# Tuning a nanobody against a MarR family regulator

The target was a MarR family transcriptional regulator from Domibacillus.

Target sequence: MQKKSYLPDLLSDKHLLLRQKVRMLWQQSGREDVTLAESHLLSLLEQQPETIAGAARKMNISRQAVHRCAKGLIEKNYIDDKMIQKNERDKVLVLTDKGSAFCREIIEVKQQVEEEIAEKIGHENVIWLKKLLEENWGNKIM

Starting nanobody, numbered sequentially rather than by an antibody scheme: DVQLVESGGGLVQPGGSLRLSCAASESLSRMIFMAWYRQGPGEQRELVAVISLSGSTYYADSVKGRFTISRDNAKNMVYLLMSNLRPEDTAVYYCNRLDYGPWGQGTQVTVSS

A model of the two together, with the target as the first chain:
Amino acid sequence: MQKKSYLPDLLSDKHLLLRQKVRMLWQQSGREDVTLAESHLLSLLEQQPETIAGAARKMNISRQAVHRCAKGLIEKNYIDDKMIQKNERDKVLVLTDKGSAFCREIIEVKQQVEEEIAEKIGHENVIWLKKLLEENWGNKIM
Amino acid sequence: DVQLVESGGGLVQPGGSLRLSCAASESLSRMIFMAWYRQGPGEQRELVAVISLSGSTYYADSVKGRFTISRDNAKNMVYLLMSNLRPEDTAVYYCNRLDYGPWGQGTQVTVSS
């Protein structure tokens, strides 16, 4: 049975598709696999260091899920945890050089995904779609 | 569709060298990743080396330090320089856009004493 497609549903489905394509292409380029949650956490840490609690709020997942994700990334040397000198309960996650390299290199993977899509639906359509997605849709939140 | 034509294979003794070439029918400037794969008798195709448009590279552990991938975007060519070849490197070698689009005929590399 085919679901009627509204904009929120279409964007949700395409978001998942794009994220899966980026992960698949990253792995196909011979690089170590990084889960969708791990990639999201790395992306947040590129912007600023985060506590487990801060990352959990921004990712909208449990603190336990973030902890498992961070443990995997630490074991692979993508991130470190640093103690805040004032107390040991406030660990801050930061990128290592390997984590920073991931963030730079994933850009080319995203570019490849866009090029593959553009070859299917047209380069002008991808350009136009990106322009529309960058517009202000009235999502005012304070 | 982009056509990719591999060449440069042949028979070589262990320890020898070969340079494989891949000619693309369209500009490489849109091909963010280019890769070499190989397939031995009765085996699945495996990734050997990758090069990005910016020059970043990856190599399979089995060939690291012995093979060098390069690209010449002006000539629409991708190369694989293979050194210190071993019998286990015997395979048909293919270039591709990271398993995207059609595959070429490949070029046979045979390493035997």
């Amino acid at each position: 049975m085919q679901k009627k497609s509204y904009l929120p549903d279409l964007l949700s489905d395409k978001h998942l598709l794009l994220r899966q394509k980026v992960r698949m292409l990253w792995q196909q380029s011979g690089r170590e696999d990084v889960t969708l949650a791990e990639s999201h956490l790395l992306s947040l840490l590129e912007q600023q260091p985060e506590t487990i609690a801060g990352a959990a709020r921004k990712m909208n997942i449990s603190r336990q899920a973030v902890h498992r994700c961070a443990k995997g990334l630490i074991e692979k040397n993508y991130i470190d945890d640093k103690m805040i000198q004032k107390n040991e309960r406030d660990k801050v996650l930061v990128l290592t050089d390997k984590g920073s390299a991931f963030c730079r290199e994933i850009i080319e993977v995203k570019q490849q995904v866009e090029e593959e899509i553009a070859e299917k639906i047209g380069h002008e359509n991808v350009i136009w779609l990106k322009k529309l997605l960058e517009e202000n849709w009235g999502n005012k939140i304070m | 569709d982009v056509q990719l034509v591999e060449s440069g294979g042949g028979l070589v003794q262990p320890g020898g060298s070969l340079r494989l070439s891949c000619a693309a029918s369209e500009s490489l400037s849109r091909m963010i990743f280019m890769a070499w794969y190989r397939q031995g008798p009765g085996e699945q195709r495996e990734l050997v080396a990758v090069i990005s448009l910016s020059g970043s590279t990856y190599y399979a552990d089995s060939v690291k330090g012995r093979f060098t991938i390069s690209r010449d975007n002006a000539k629409n060519m991708v190369y694989l320089l293979m050194s210190n070849l071993r019998p286990e490197d015997t395979a048909v070698y293919y270039c591709n856009r990271l398993d995207y689009g059609p595959w070429g005929q490949g070029t046979q590399v045979t390493v035997s004493s």

All structures and outcomes here are computed predictions, plausible but never measured.

## 1. L98W

With L98W in CDR3, the binder's predicted affinity fell sharply. L98 had nestled against target residues L25, Q28 and S29, whereas the variant could not be placed reliably on the target. Tryptophan's rigid double ring was probably too bulky for this spot. The starting design remained the baseline.

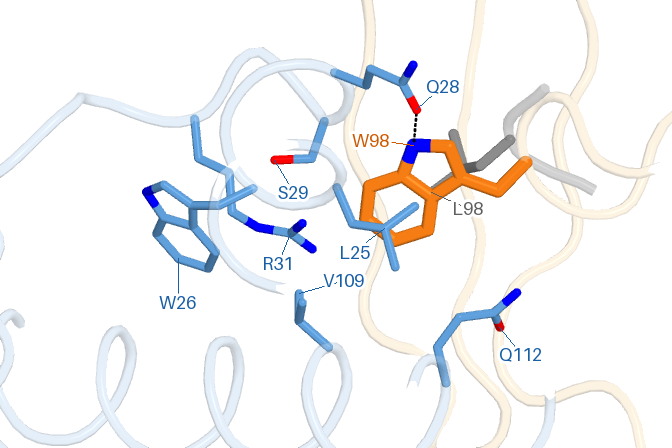
L98W near target L25, Q28 and S29, with the old side chain gray, the new one orange and target residues blue. The close-ups each come from a single predicted structure, whose polar contacts are dashed; a bond that most other predictions lack is treated as absent in the text.

## 2. L98F and Y100I

L98F with Y100I made a worse predicted binder. Besides replacing the same leucine, this removed a tyrosine that lay against target E116 and hydrogen-bonded to E119, which isoleucine's side chain cannot do. No dependable binding arrangement emerged, and either substitution could have been responsible.

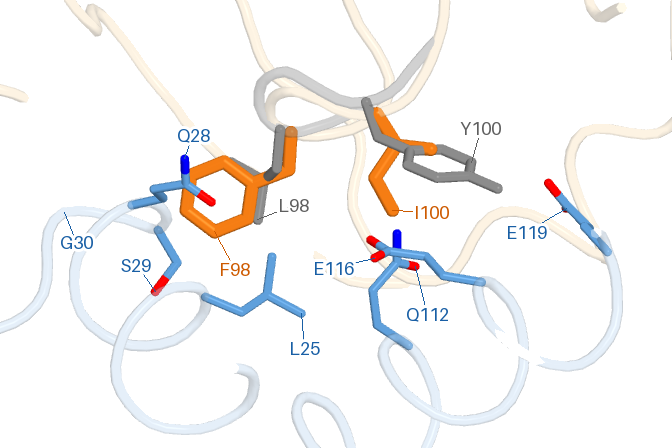
L98F and Y100I overlaid on the baseline pose, near target L25, Q28, E116 and E119.

## 3. I32S, L53K and Y58M

The binding prediction for I32S, L53K and Y58M was a large loss. Binder I32 had rested on target E108, Q111 and Q112, L53 had grazed target E108, and Y58 had covered target G30. The variant's position was uncertain. Losing isoleucine's packing surface may have mattered, but its effect was not isolated.

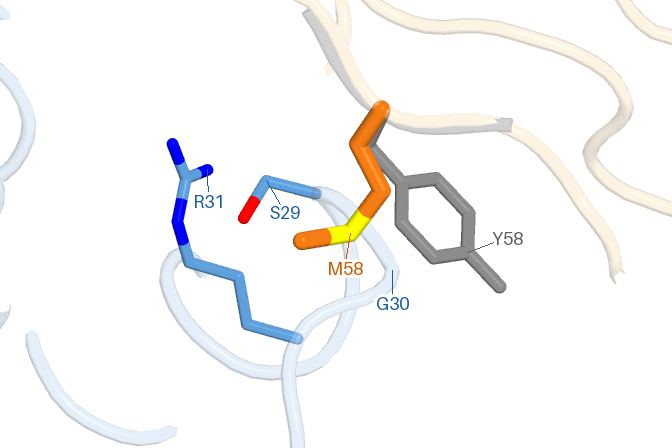
Y58M overlaid on the baseline pose, beside target S29, G30 and R31.

## 4. D99A

Predicted affinity for D99A was severely compromised. This CDR3 aspartate had only brushed target Q28, yet the alanine variant formed no convincing complex. So faint a contact does not explain the loss.

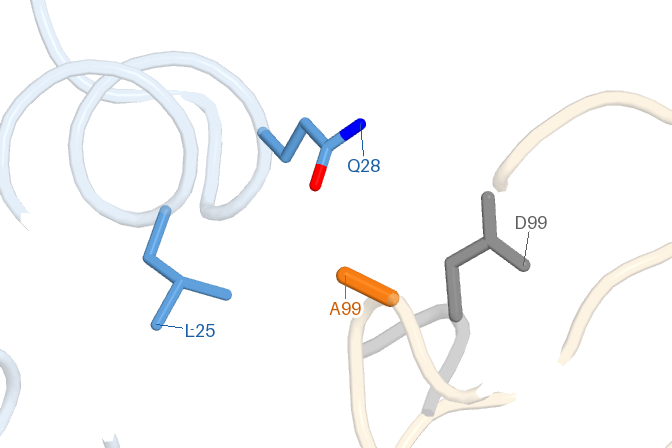
D99A beside target L25 and Q28.

## 5. Y100K

For the Y100K variant, the interface was predicted to bind far worse. Lysine might seem a natural partner for target E116 and E119, but no reliable fit was found. In this baseline, a positive charge apparently could not replace tyrosine's packing and hydrogen bond.

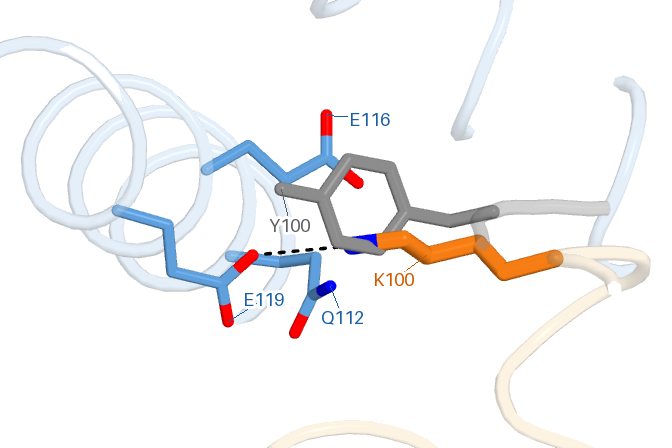
Y100K near target Q112, E116 and E119.

## 6. F33V and Y100R

When the binder took on F33V and Y100R, its expected affinity dropped steeply. F33 in CDR1 had pressed against target E108, V109 and Q112, and the variant had no well-defined placement. Valine may have been too short, and arginine may have shared lysine's shortcomings, but the effects could not be separated.

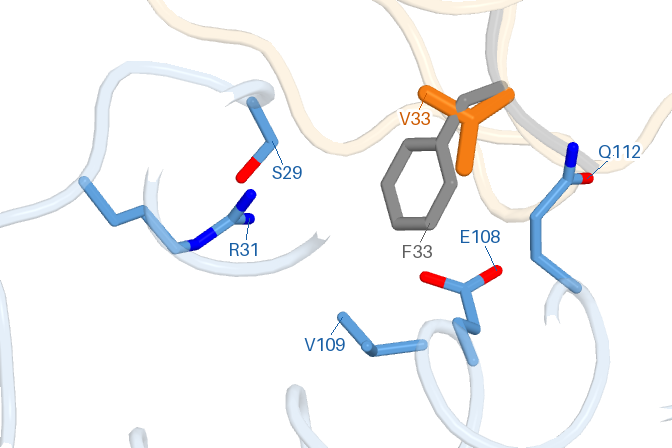
F33V overlaid on the baseline pose, near target E108, V109 and Q112.

## 7. Y100N

Y100N gave a much worse predicted binder. Tyrosine's contacts with target E116 and E119 again gave way to an uncertain complex. Asparagine can form hydrogen bonds, but it probably lacked the reach and broad surface that this baseline relied on.

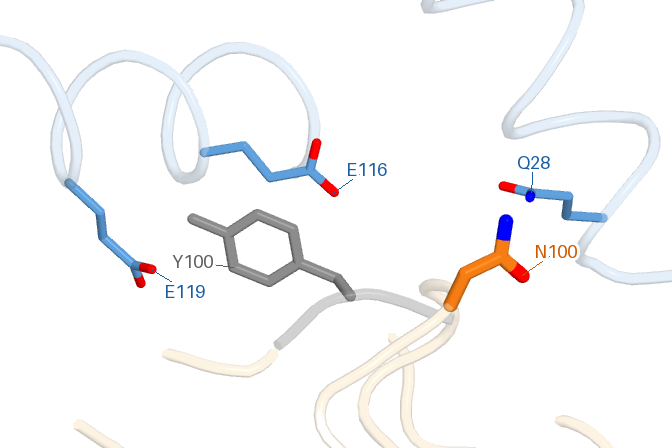
Y100N overlaid on the baseline pose, near target Q28, E116 and E119.

## 8. Y58V

The computed verdict on Y58V was essentially no change in binding. Valine kept this CDR2 position's contact with target G30 and also met target R31, which gained a hydrogen bond from binder S56. The aromatic ring seemed dispensable, but with no clear benefit, the substitution was not kept.

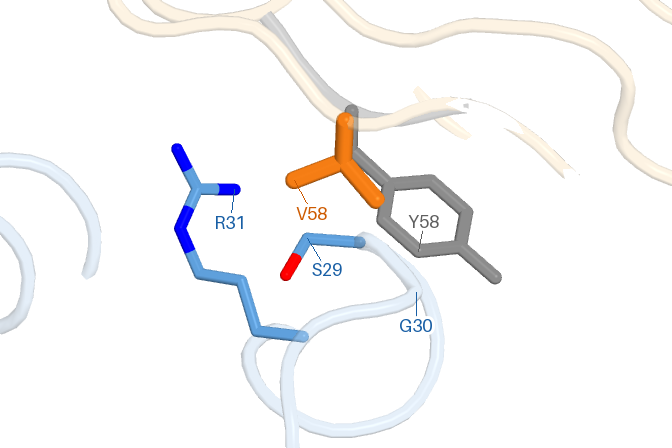
Y58V beside target S29, G30 and R31.

## 9. R97H

Modelled affinity for R97H was greatly reduced. R97 in CDR3 had formed a salt bridge with target E119, and the variant could not be positioned with any certainty. Histidine is shorter and mostly uncharged at neutral pH, so it likely could not sustain that pairing.

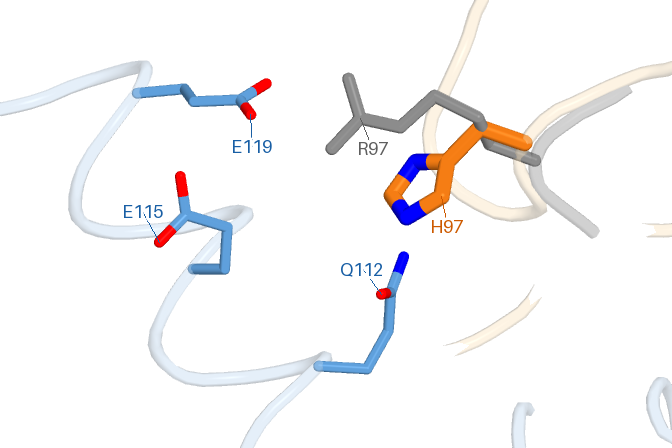
R97H overlaid on the baseline pose, near target Q112, E115 and E119.

## 10. S56W and Y58N

For the variant carrying S56W and Y58N, the interface was predicted to bind better. Binder S56 had hardly reached target R31 and E108, whereas tryptophan spread across target S29, R31 and E105. N58 exchanged tyrosine's packing on target G30 for hydrogen bonds to the target backbone at S29 and G30.

A broad ring beside a small polar side chain plausibly suited this junction of helix and loop, although neither could be credited alone. This variant became the baseline.

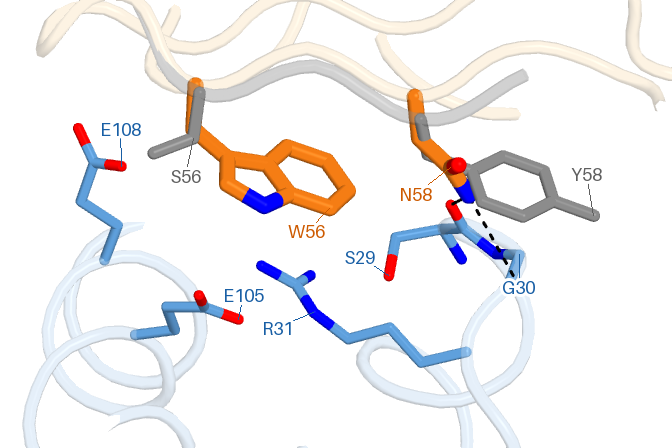
S56W and Y58N near target S29, G30, R31 and E105.

## 11. F33L

Adding F33L raised the binder's predicted affinity. Like phenylalanine, leucine lay against target V109 and Q112, but it traded target E108 for L25, and its backbone hydrogen-bonded to Q112.

Elsewhere, binder W56 left target S29 and gained hydrogen bonds to target E108 and the E105 backbone, while the backbone of binder T57 bonded to target R31. Binder Y100 lost its hold on target E116 and E119. The smaller leucine seemingly let the nanobody settle differently, and F33L joined the baseline.

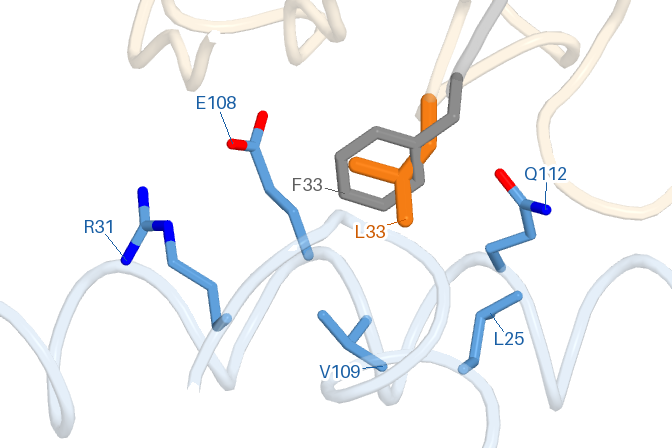
F33L among target L25, E108, V109 and Q112.

## 12. V50T and T57I

V50T plus T57I produced a weaker predicted binder. In CDR2, T50 kept valine's contact with target S29 and added a hydrogen bond to its backbone, and binder W56 touched that serine again. However, binder positions 57 and 58 both lost hydrogen bonds to target R31, which may have outweighed the gains. Neither substitution was kept.

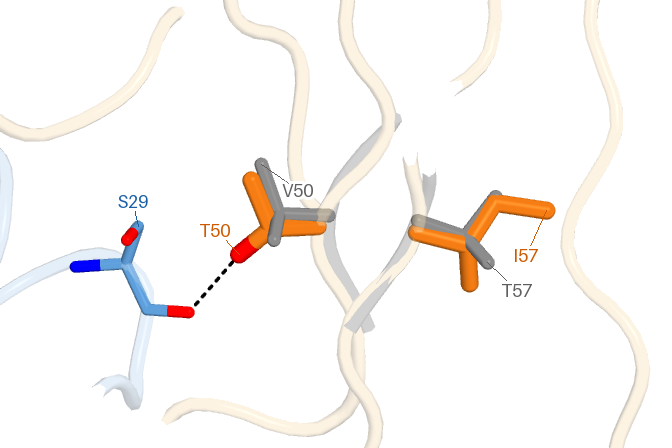
V50T and T57I with target S29.

## 13. W56E and N58Q

The binding forecast for W56E with N58Q was a heavy loss. In the baseline, W56 lay against target W26, R31 and E105, and N58 hydrogen-bonded to target S29, G30 and R31. The variant found no trustworthy fit. Glutamate may have been repelled by target E105 and E108, and the longer glutamine may have misplaced its amide.

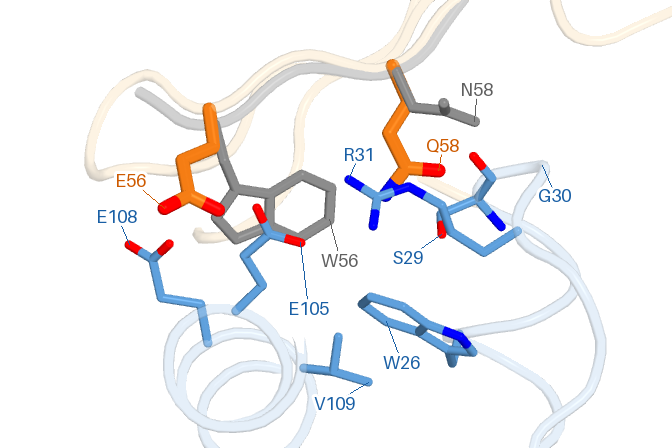
W56E and N58Q overlaid on the baseline pose, near target W26, G30, R31, E105 and E108.

## 14. L33F and D99A

Expected affinity for L33F with D99A was diminished. The restored phenylalanine swapped target L25 for E108, and A99 only skimmed target Q28, where D99 had come to rest. Binder W56 returned to target S29, and the hydrogen bonds that W56 and T57 had gained with leucine vanished. That reversal suggested a role for position 33, though alanine may have contributed. The baseline stood.

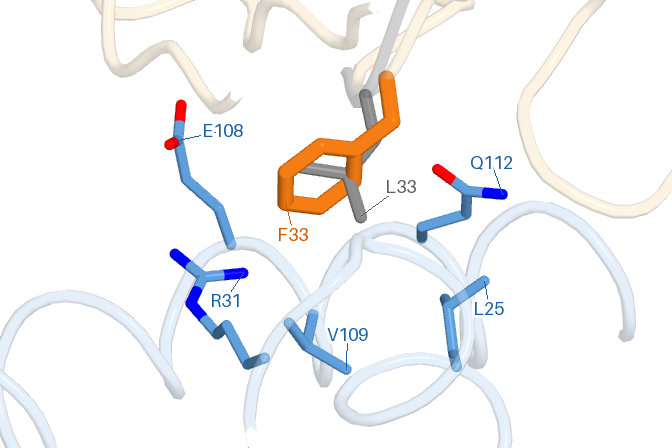
L33F among target L25, E108, V109 and Q112.

## 15. L98Y

For the L98Y variant, modelled binding was far worse. Tyrosine still touched target L25 and hydrogen-bonded to the target backbone at L25 and S29, but gave up leucine's packing on Q28 and S29.

Although binder Y100 regained its old contacts, L33 parted from target L25, V50 from target S29, and T57 lost its bond to target R31. As with the other aromatics tried here, the ring probably fitted poorly, and leucine stayed.

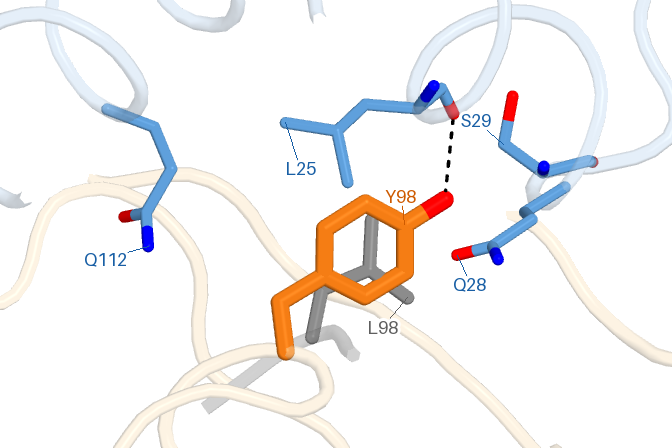
L98Y near target L25, Q28, S29 and Q112.

## 16. S29R, D99G and Y100S

With S29R, D99G and Y100S in the binder, predicted affinity rose. The binder's own position 29, in CDR1, made no lasting target contact before or after, and neither did position 100. G99 only grazed target Q28, against which D99 had packed.

These contacts do not explain the gain, and no substitution could be singled out. Y100 had perhaps become replaceable once it disengaged from the target. All three substitutions were kept.

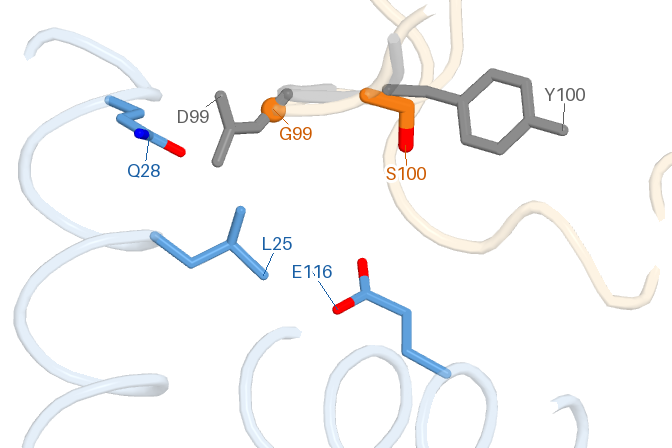
D99G and Y100S near target L25, Q28 and E116.

## The resulting design

The best design carried S29R, F33L, S56W, Y58N, D99G and Y100S. It was predicted to bind far better than the starting nanobody, with a confidently modelled interface.

Final sequence: DVQLVESGGGLVQPGGSLRLSCAASESLRRMILMAWYRQGPGEQRELVAVISLSGWTNYADSVKGRFTISRDNAKNMVYLLMSNLRPEDTAVYYCNRLGSGPWGQGTQVTVSS

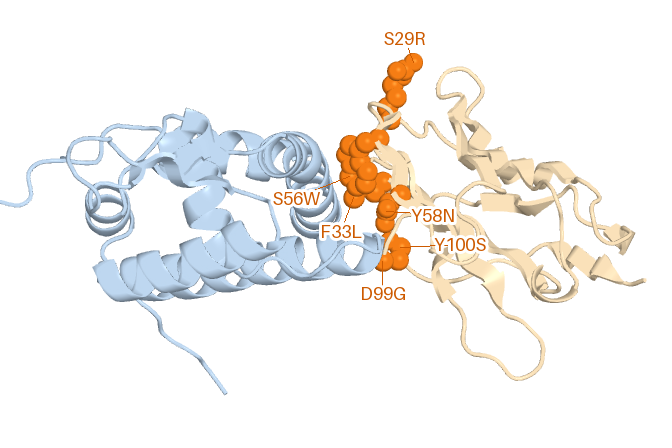
The final complex, with the target pale blue, the binder pale orange and side chains that differ from the start as orange spheres.

## What this target wants from a binder

The predictions favored leucine at binder positions 33 and 98, both against target L25. In CDR2, they favored a pairing of tryptophan at 56, against target W26 and E105, with asparagine at 58, hydrogen-bonding along target S29 to R31. At binder position 97, they favored arginine's long, positive side chain opposite target E119.

Other contacts persisted without being tested individually. Binder R30 formed a salt bridge with target E115, I32 lay along the target helix, S52 and S54 hydrogen-bonded to target E108, and L47 and V50 met target S29.

The predictions disfavored aromatics at binder position 98, histidine at 97, and combined substitutions that disturbed CDR2's hold on target R31. Positions 99 and 100 appeared to depend on context: substitutions there were costly in the starting nanobody, yet glycine and serine were accommodated once the interface had shifted.